# A helical minibinder against an Aspergillus CBM-cenC domain-containing protein

A phenylalanine in a surface loop marked one end of the binding site on the target, a CBM-cenC domain-containing protein from Aspergillus. The site also took in neighbouring strands, an acidic edge and loops bearing prolines. The binder had 63 residues in three helices. Structures and binding effects alike were computed, and however plausible they appear, none was measured.

Target sequence: MPCNDINNFSFEHDFDYWCPAENPLTTSWVQSGTAYAGEKFLAVATTPTTPIGIVSQDLFWLDDETPYELTVQVRLVEPFGAVEDGCTVSAHLGEQEIAAEVLKSTEGDWTALTGSIQPSARNLTFSLMAACGFGAHASEELQGQVQWDEVLFGPLCD

Starting binder: MSERERELSEEIREILMENFGFSPEDASIVVKVVSKILDEEGLEAFLERLKGIAEELKREAAQ

Modelled complex:
Amino acid sequence: MPCNDINNFSFEHDFDYWCPAENPLTTSWVQSGTAYAGEKFLAVATTPTTPIGIVSQDLFWLDDETPYELTVQVRLVEPFGAVEDGCTVSAHLGEQEIAAEVLKSTEGDWTALTGSIQPSARNLTFSLMAACGFGAHASEELQGQVQWDEVLFGPLCD
Amino acid sequence: MSERERELSEEIREILMENFGFSPEDASIVVKVVSKILDEEGLEAFLERLKGIAEELKREAAQ
């Protein structure tokens, strides 16, 4: 069972320890509702003017000699038009990809994004990225959300 | 990756950083992911979408 290095991994303390990207293409918030666990989760808008969402957390004292495992819950909500091209959801440690998926639907439920990576340094930024509707046939009417909950990332324990 | 795809990827990185204030790390994350998923036509469409948003933001700032 992996230890978890992610603080506030369930978003029950809003954005504590998390840094939403401060750019005009990103809109994110913590929302109350039917979460995977607890009562709150991270939501990222995927609209024509805010098509890319990145939210991150700086990690310290990483063990760069051991593999770390990721499991994070992802849910898609009512995207318009661009669902056919899907949403790309991914997790990164620094610039390196831990996991990425193209999702067209989660059928209104949570699905796990999983992966593993060996940290390349002792301090790195962990990032969640979502982008929807970017194919050659992308719709200008994309109006949806990518939601994240229960971010588990760490080395195996005992 | 073709020479054209490399040029498009670099233009996307530049616009993200210059027009939208992305950090180098965030820009790299986006470029690496979209370059893996999109073909040349997709990258052109993505860049044109970003240029359109940038132009709209400039118009709004000028008013």

All mutations were in the binder. Each mutant was made from, and compared with, the incumbent, the best design up to that point.

## The loops around target Pro24 and Pro48

With Phe20 to Val, Lys36 to Ala and Gly42 to Phe present, the binder's hold was predicted to loosen. Val20, in helix 1, kept target Leu25 and traded Pro24 for Asn23, while Phe42 reached target Glu84 and Gly135. Ala36 could not maintain the salt bridge to target Glu97, a plausible cost.

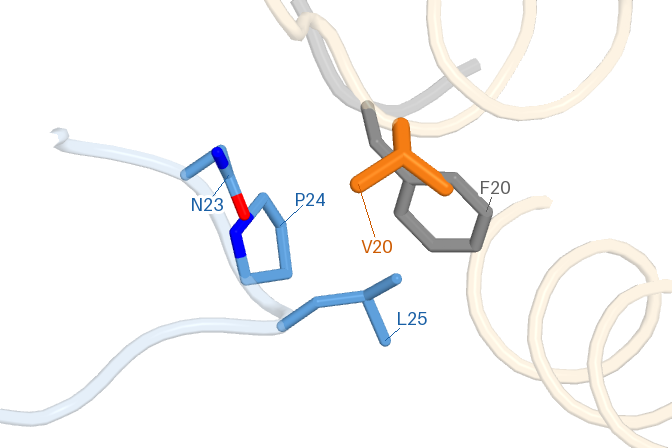
Phe20 to Val beside target Asn23, Pro24 and Leu25, with the old side chain gray, the new one orange and target residues blue. These views use one predicted model apiece and draw its polar contacts as dashes; the text follows the consensus of the predictions, so the two can differ.

Predicted binding after Phe20 to Tyr and Leu50 to Gln was sharply reduced. Phe20 had rested on target Pro24 and Leu25, and Leu50 had grazed the same leucine. Both mutations added polarity near this hydrophobic patch, but no reliable pose emerged to explain the loss.

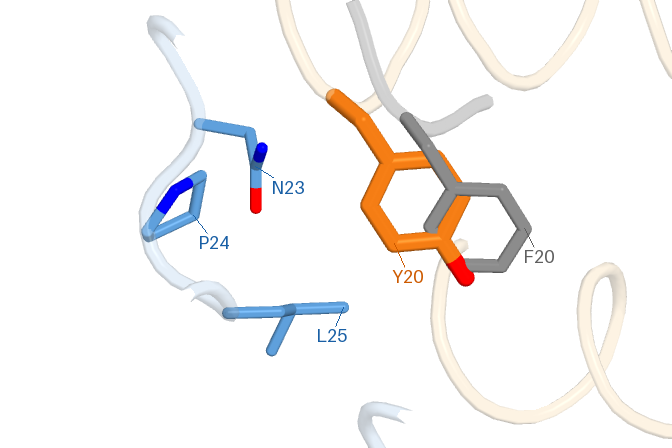
Phe20 to Tyr near target Asn23, Pro24 and Leu25.

The mutant combining Leu16 to Ala and Phe46 to Met was essentially unchanged in computed binding and was not retained. Ala16 gave up marginal contacts with target Leu25 and Ile52. Met46, in helix 3, lost target Ile52 but kept Phe134, suggesting that a flexible hydrophobic chain could stand in for the ring.

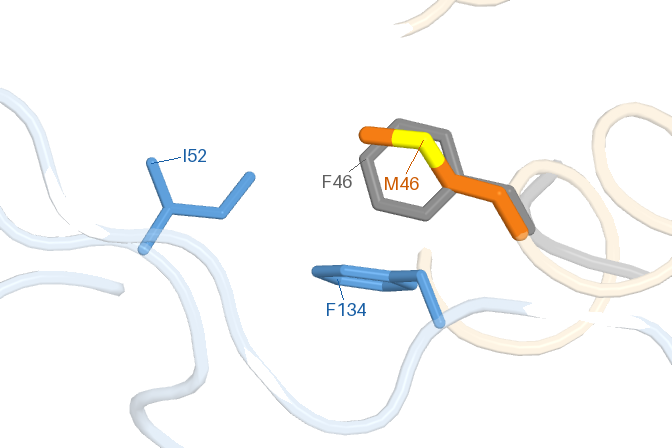
Phe46 to Met with target Ile52 and Phe134.

With Phe20 to Val and Arg49 to Tyr, predicted binding improved, and this mutant became the incumbent. Arg49 had only brushed the target, whereas Tyr49 hydrogen-bonded to the backbone of target Pro48. Val20 again shifted toward target Asn23, and binder Phe22 gained target Thr26 and Ile54. That rearrangement had also occurred in the weaker Val20 mutant, so the tyrosine may have made the difference, although it was not tested alone.

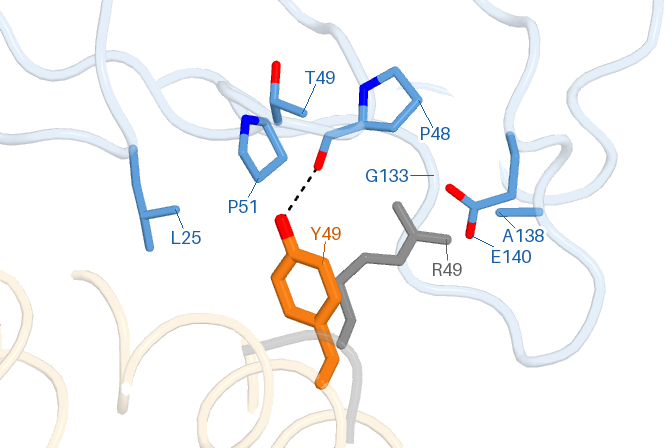
Arg49 to Tyr among target Leu25, Pro48, Thr49 and Pro51.

## Helix 2 and the target's strands

When Asp26 to Leu and Lys32 to Ile were introduced, predicted binding went down steeply. Leu26 packed on target Ile54 as the aspartate had. Ile32, however, could form neither the salt bridge nor the backbone hydrogen bond that lysine had made with target Glu95. Binder Phe22 also lost target Thr26, Ile52 and Ile54.

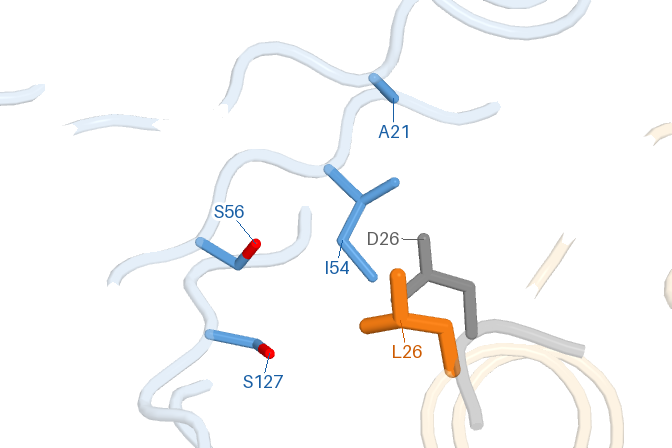
Asp26 to Leu near target Ala21, Ile54, Ser56 and Ser127.

Given Glu25 to Lys, Phe46 to Met and Leu57 to Lys, the hold was expected to loosen greatly. Lys25 removed a like-charge pairing with target Glu95 and hydrogen-bonded to target Ser127, which looked favorable. Met46 kept target Phe134, but binder Val34 and Leu38 lost it, and Lys57 put a charge beside target Pro24. Poorer hydrophobic packing may have outweighed the new bond.

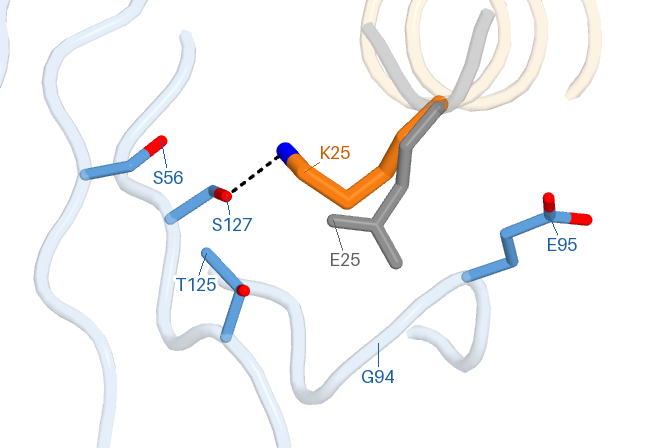
Glu25 to Lys near target Gly94, Glu95, Thr125 and Ser127.

Modelled binding after Phe22 to Leu, Ile29 to Phe and Lys32 to Leu was much reduced, and the binder could not be placed with confidence. Phe22 had spanned target Asn23, Leu25, Thr26, Ile52 and Ile54, Ile29 had covered target His92 and Met129, and Lys32 had held target Glu95. Disturbing any of these could have been responsible.

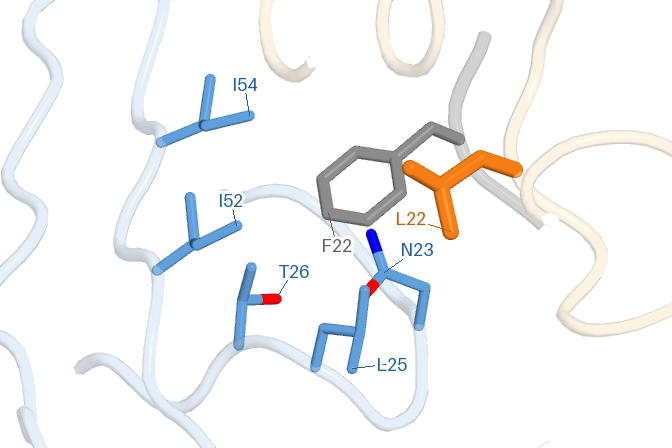
Phe22 to Leu near target Asn23, Leu25, Thr26, Ile52 and Ile54.

The Pro24 to Glu, Val30 to Ile mutant was comparable in predicted binding, and the incumbent stayed. Binder position 24 made no lasting contact with either side chain. Ile30 kept target Ile52 and reached Ile54, but binder Phe22 lost Ile54, so the extra carbon seemed only to redistribute packing.

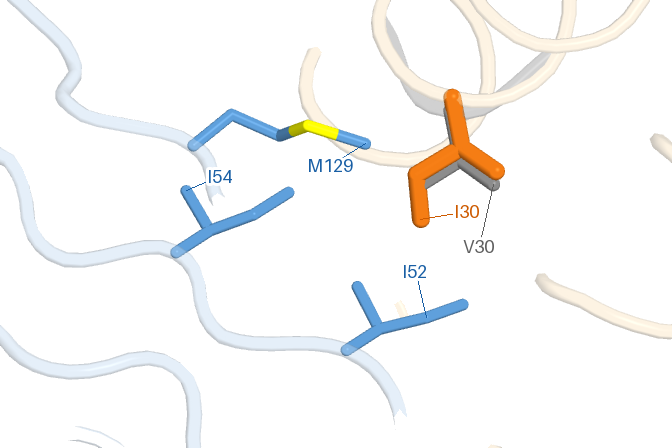
Val30 to Ile with target Ile52, Ile54 and Met129.

With Glu25 to Leu and Ile53 to Val, computed binding improved, and both were carried forward. Glu25 had sat on target Gly94, close to the like charge of Glu95. The leucine probably relieved that repulsion while packing on target Gly94, Glu95 and Thr125. Val53 preserved the contact with target Leu25, although binder Lys32 lost its backbone hydrogen bond to target Glu95.

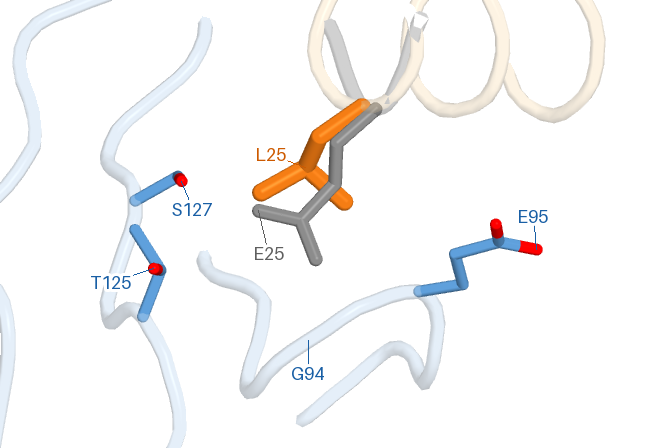
Glu25 to Leu beside target Gly94, Glu95, Thr125 and Ser127.

## The hydrophobic patches and the acidic edge

On introducing Val20 to Ile and Tyr49 to Phe, predicted binding went down. Phe49 still packed on target Pro51 but lacked the hydroxyl that could bond to the backbone of target Pro48. Ile20 moved from target Asn23 to Pro24, and binder Phe22 lost target Thr26 and Ile52. Either change could have contributed.

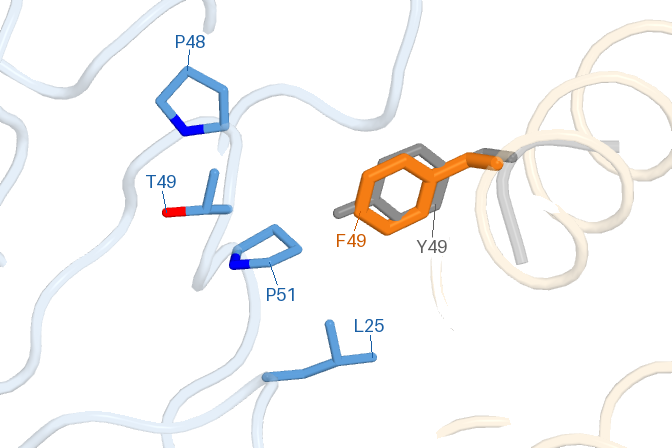
Tyr49 to Phe among target Leu25, Pro48, Thr49 and Pro51.

With Phe22 to Leu and Ile37 to Met in place, the hold was predicted to loosen markedly. Met37 kept target Phe134 and added Thr88. Leu22 retained target Asn23 and Leu25 but no longer reached Thr26 or Ile52, suggesting that a broad ring was needed to bridge loop and strand.

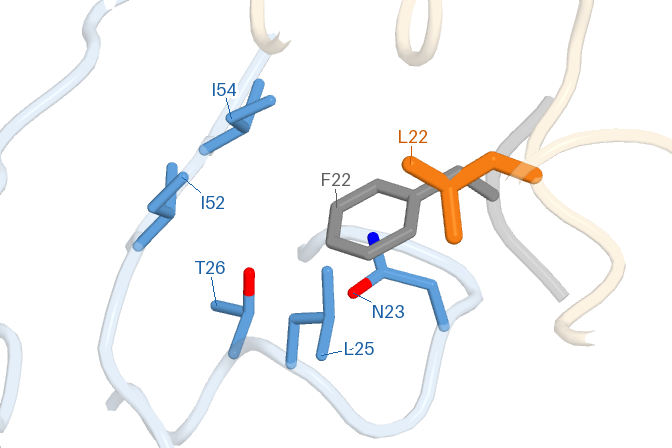
Phe22 to Leu with target Asn23, Leu25, Thr26, Ile52 and Ile54.

Computed binding after Val33 to Thr and Leu38 to Tyr was reduced. Thr33 still met target Thr88 and Met129, and Tyr38 still met target Phe134, but binder Val34 and Ile37 lost that ring. The bulky tyrosine may have displaced its neighbours, or the threonine hydroxyl may have suited the methionine poorly.

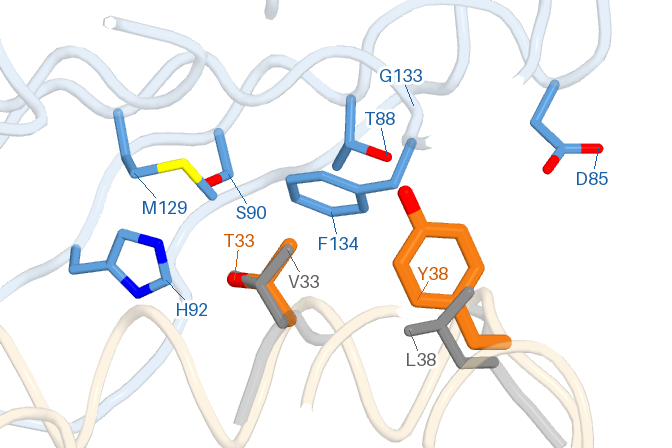
Val33 to Thr and Leu38 to Tyr near target Thr88, His92, Met129 and Phe134.

The mutant carrying Leu25 to Glu, Phe46 to Ile and Leu57 to Phe was impaired in modelled binding. Ile46 and Phe57 kept their respective partners, target Phe134 and Pro24. The restored glutamate lost target Thr125 and again approached the negative charge of Glu95, a likely penalty.

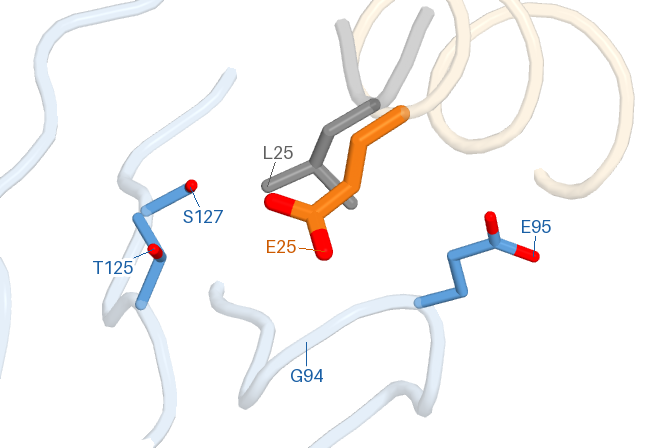
Leu25 to Glu beside target Gly94, Glu95, Thr125 and Ser127.

With Leu25 to Val and Lys32 to Leu, predicted binding weakened greatly. The shorter Val25 reached only target Gly94, and Leu32 left target Glu95 to graze His92 and Glu97. Both positions thus abandoned Glu95, and a positive charge near the acidic edge was gone.

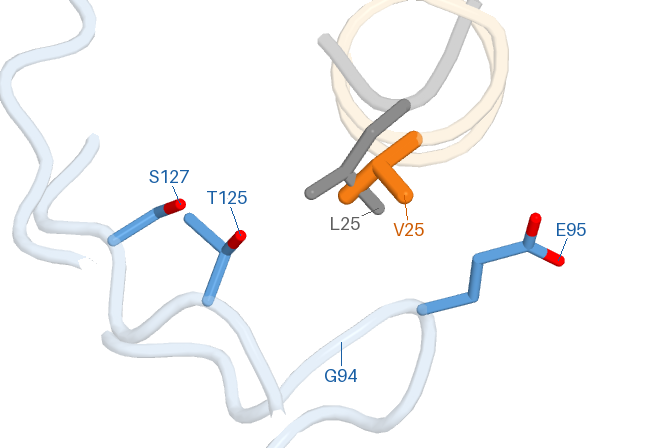
Leu25 to Val near target Gly94, Glu95, Thr125 and Ser127.

## Helix 3 and the surroundings of target Phe134

When Phe46 to Tyr and Leu50 to His were combined, predicted binding went down sharply. Tyr46 kept target Phe134 and added Ile52, while His50 skimmed target Leu25 as leucine had. These contacts did not explain the loss, but polar groups may have disturbed the binder's own hydrophobic packing.

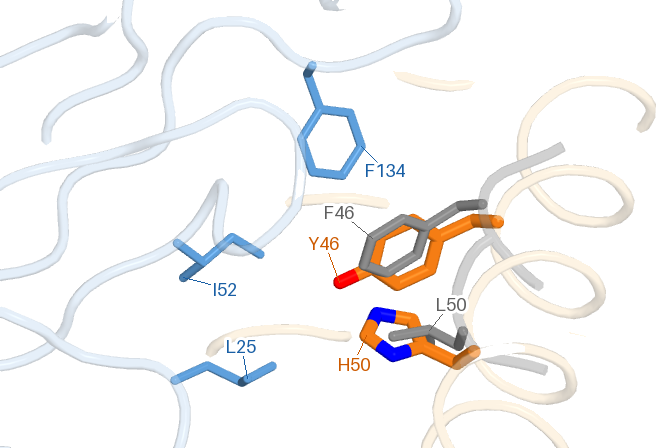
Phe46 to Tyr and Leu50 to His near target Leu25, Ile52 and Phe134.

Given Gly21 to Met, Val30 to Tyr and Phe46 to Met, the hold was expected to loosen severely, and no dependable pose was obtained. Met46 had been tolerated once before. Tyrosine may have been too large where Val30 had met target Ile52, or the binder's loop may have needed glycine's flexibility.

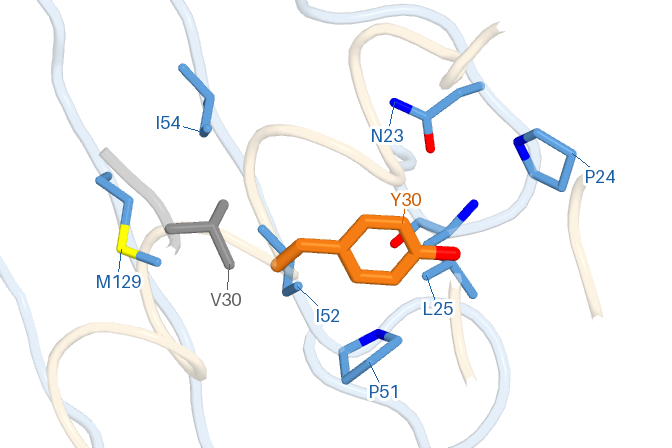
Val30 to Tyr, laid onto the earlier design's pose, near target Leu25, Ile52, Ile54 and Met129.

Predicted binding after Ile37 to Phe, Leu38 to Val and Phe46 to Ile was about the same, so the incumbent remained. Phe37 left target Phe134 for Thr88, Ala100 and Val102, and Val38 lost steady contact. Ile46 kept target Phe134, which binder Tyr49 and Leu50 now also reached, perhaps in compensation.

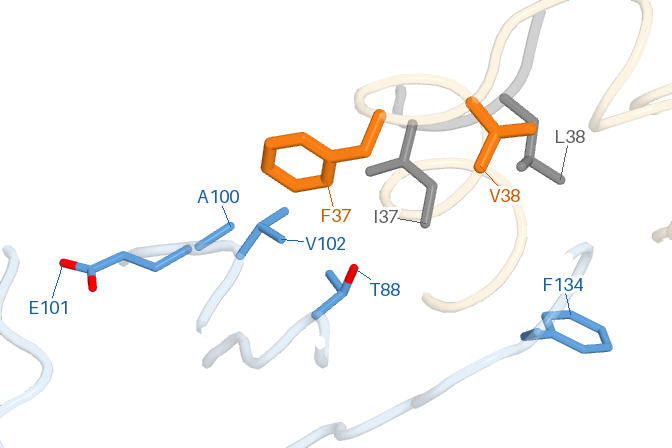
Ile37 to Phe and Leu38 to Val near target Thr88, Ala100, Val102 and Phe134.

The Leu25 to Phe, Val53 to Ile mutant was impaired in computed binding. Phe25 still touched target Gly94, Glu95 and Thr125, and Ile53 still touched target Leu25. Both side chains were larger, but the contacts offered no clear explanation.

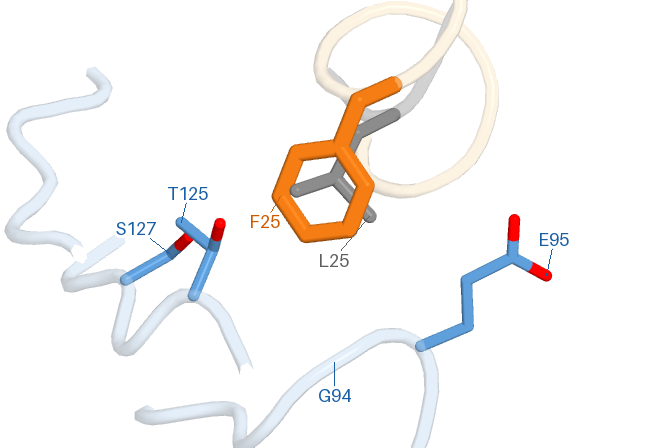
Leu25 to Phe beside target Gly94, Glu95, Thr125 and Ser127.

With Val34 to Ala, Ile37 to Val and Ala45 to Arg, predicted binding improved, and this mutant became the incumbent. The smaller Ala34 and Val37 both kept target Phe134, and Arg45 newly brushed target Ala136 and His137. Binder Ser28 and Lys32 regained hydrogen bonds to target Glu95. Helix 2 may have seated more closely, although those bonds had also appeared in weaker mutants and no mutation was isolated.

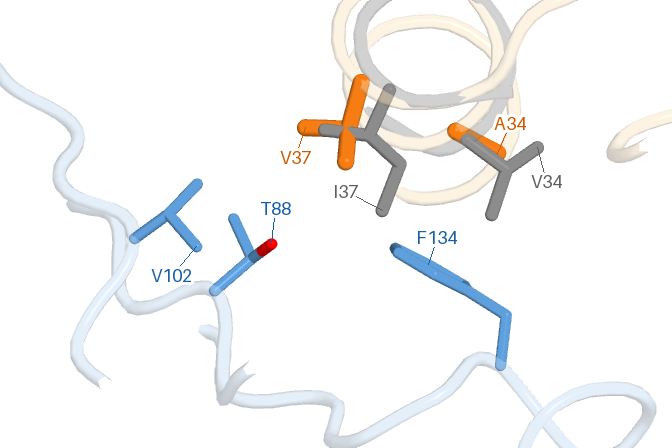
Ile37 to Val and Val34 to Ala near target Thr88, Val102 and Phe134.

## The interface as a whole

That mutant was the best overall, with predicted binding far better than at the start and a confidently modelled interface. It carried the new residues Val20, Leu25, Ala34, Val37, Arg45, Tyr49 and Val53.

Final binder: MSERERELSEEIREILMENVGFSPLDASIVVKVASKVLDEEGLERFLEYLKGVAEELKREAAQ

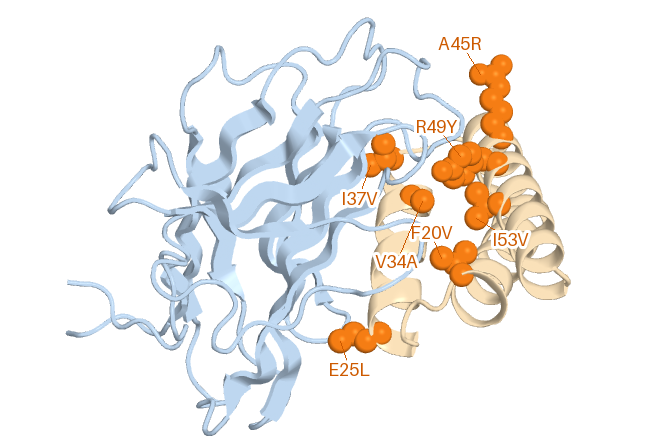
The final complex, with the target pale blue, the binder pale orange and side chains differing from the start as orange spheres.

Because mutations came in groups, preferences at single positions remained inferences. The predictions favored an aromatic ring at binder position 22, bridging the target's Leu25 loop and Ile52 strand, with compact valines at 20 and 53 on target Leu25. At binder position 49 they favored tyrosine, able both to pack on target Pro51 and to bond to the Pro48 backbone. Target Phe134 was best served by small hydrophobic residues at binder positions 34 and 37, alongside Leu38 and Phe46, although methionine or isoleucine could be tolerated at 46.

Across the strands, the favored design kept binder Ile29, Val30 and Val33 against target His92, Ile52 and Met129. At the acidic edge, the predictions favored leucine at binder position 25, with Lys32 and Lys36 facing target Glu95 and Glu97. They disfavored an acid at 25, hydrophobic replacements for Lys32, leucine at 22, polar residues at 50 and a bulky ring at 30.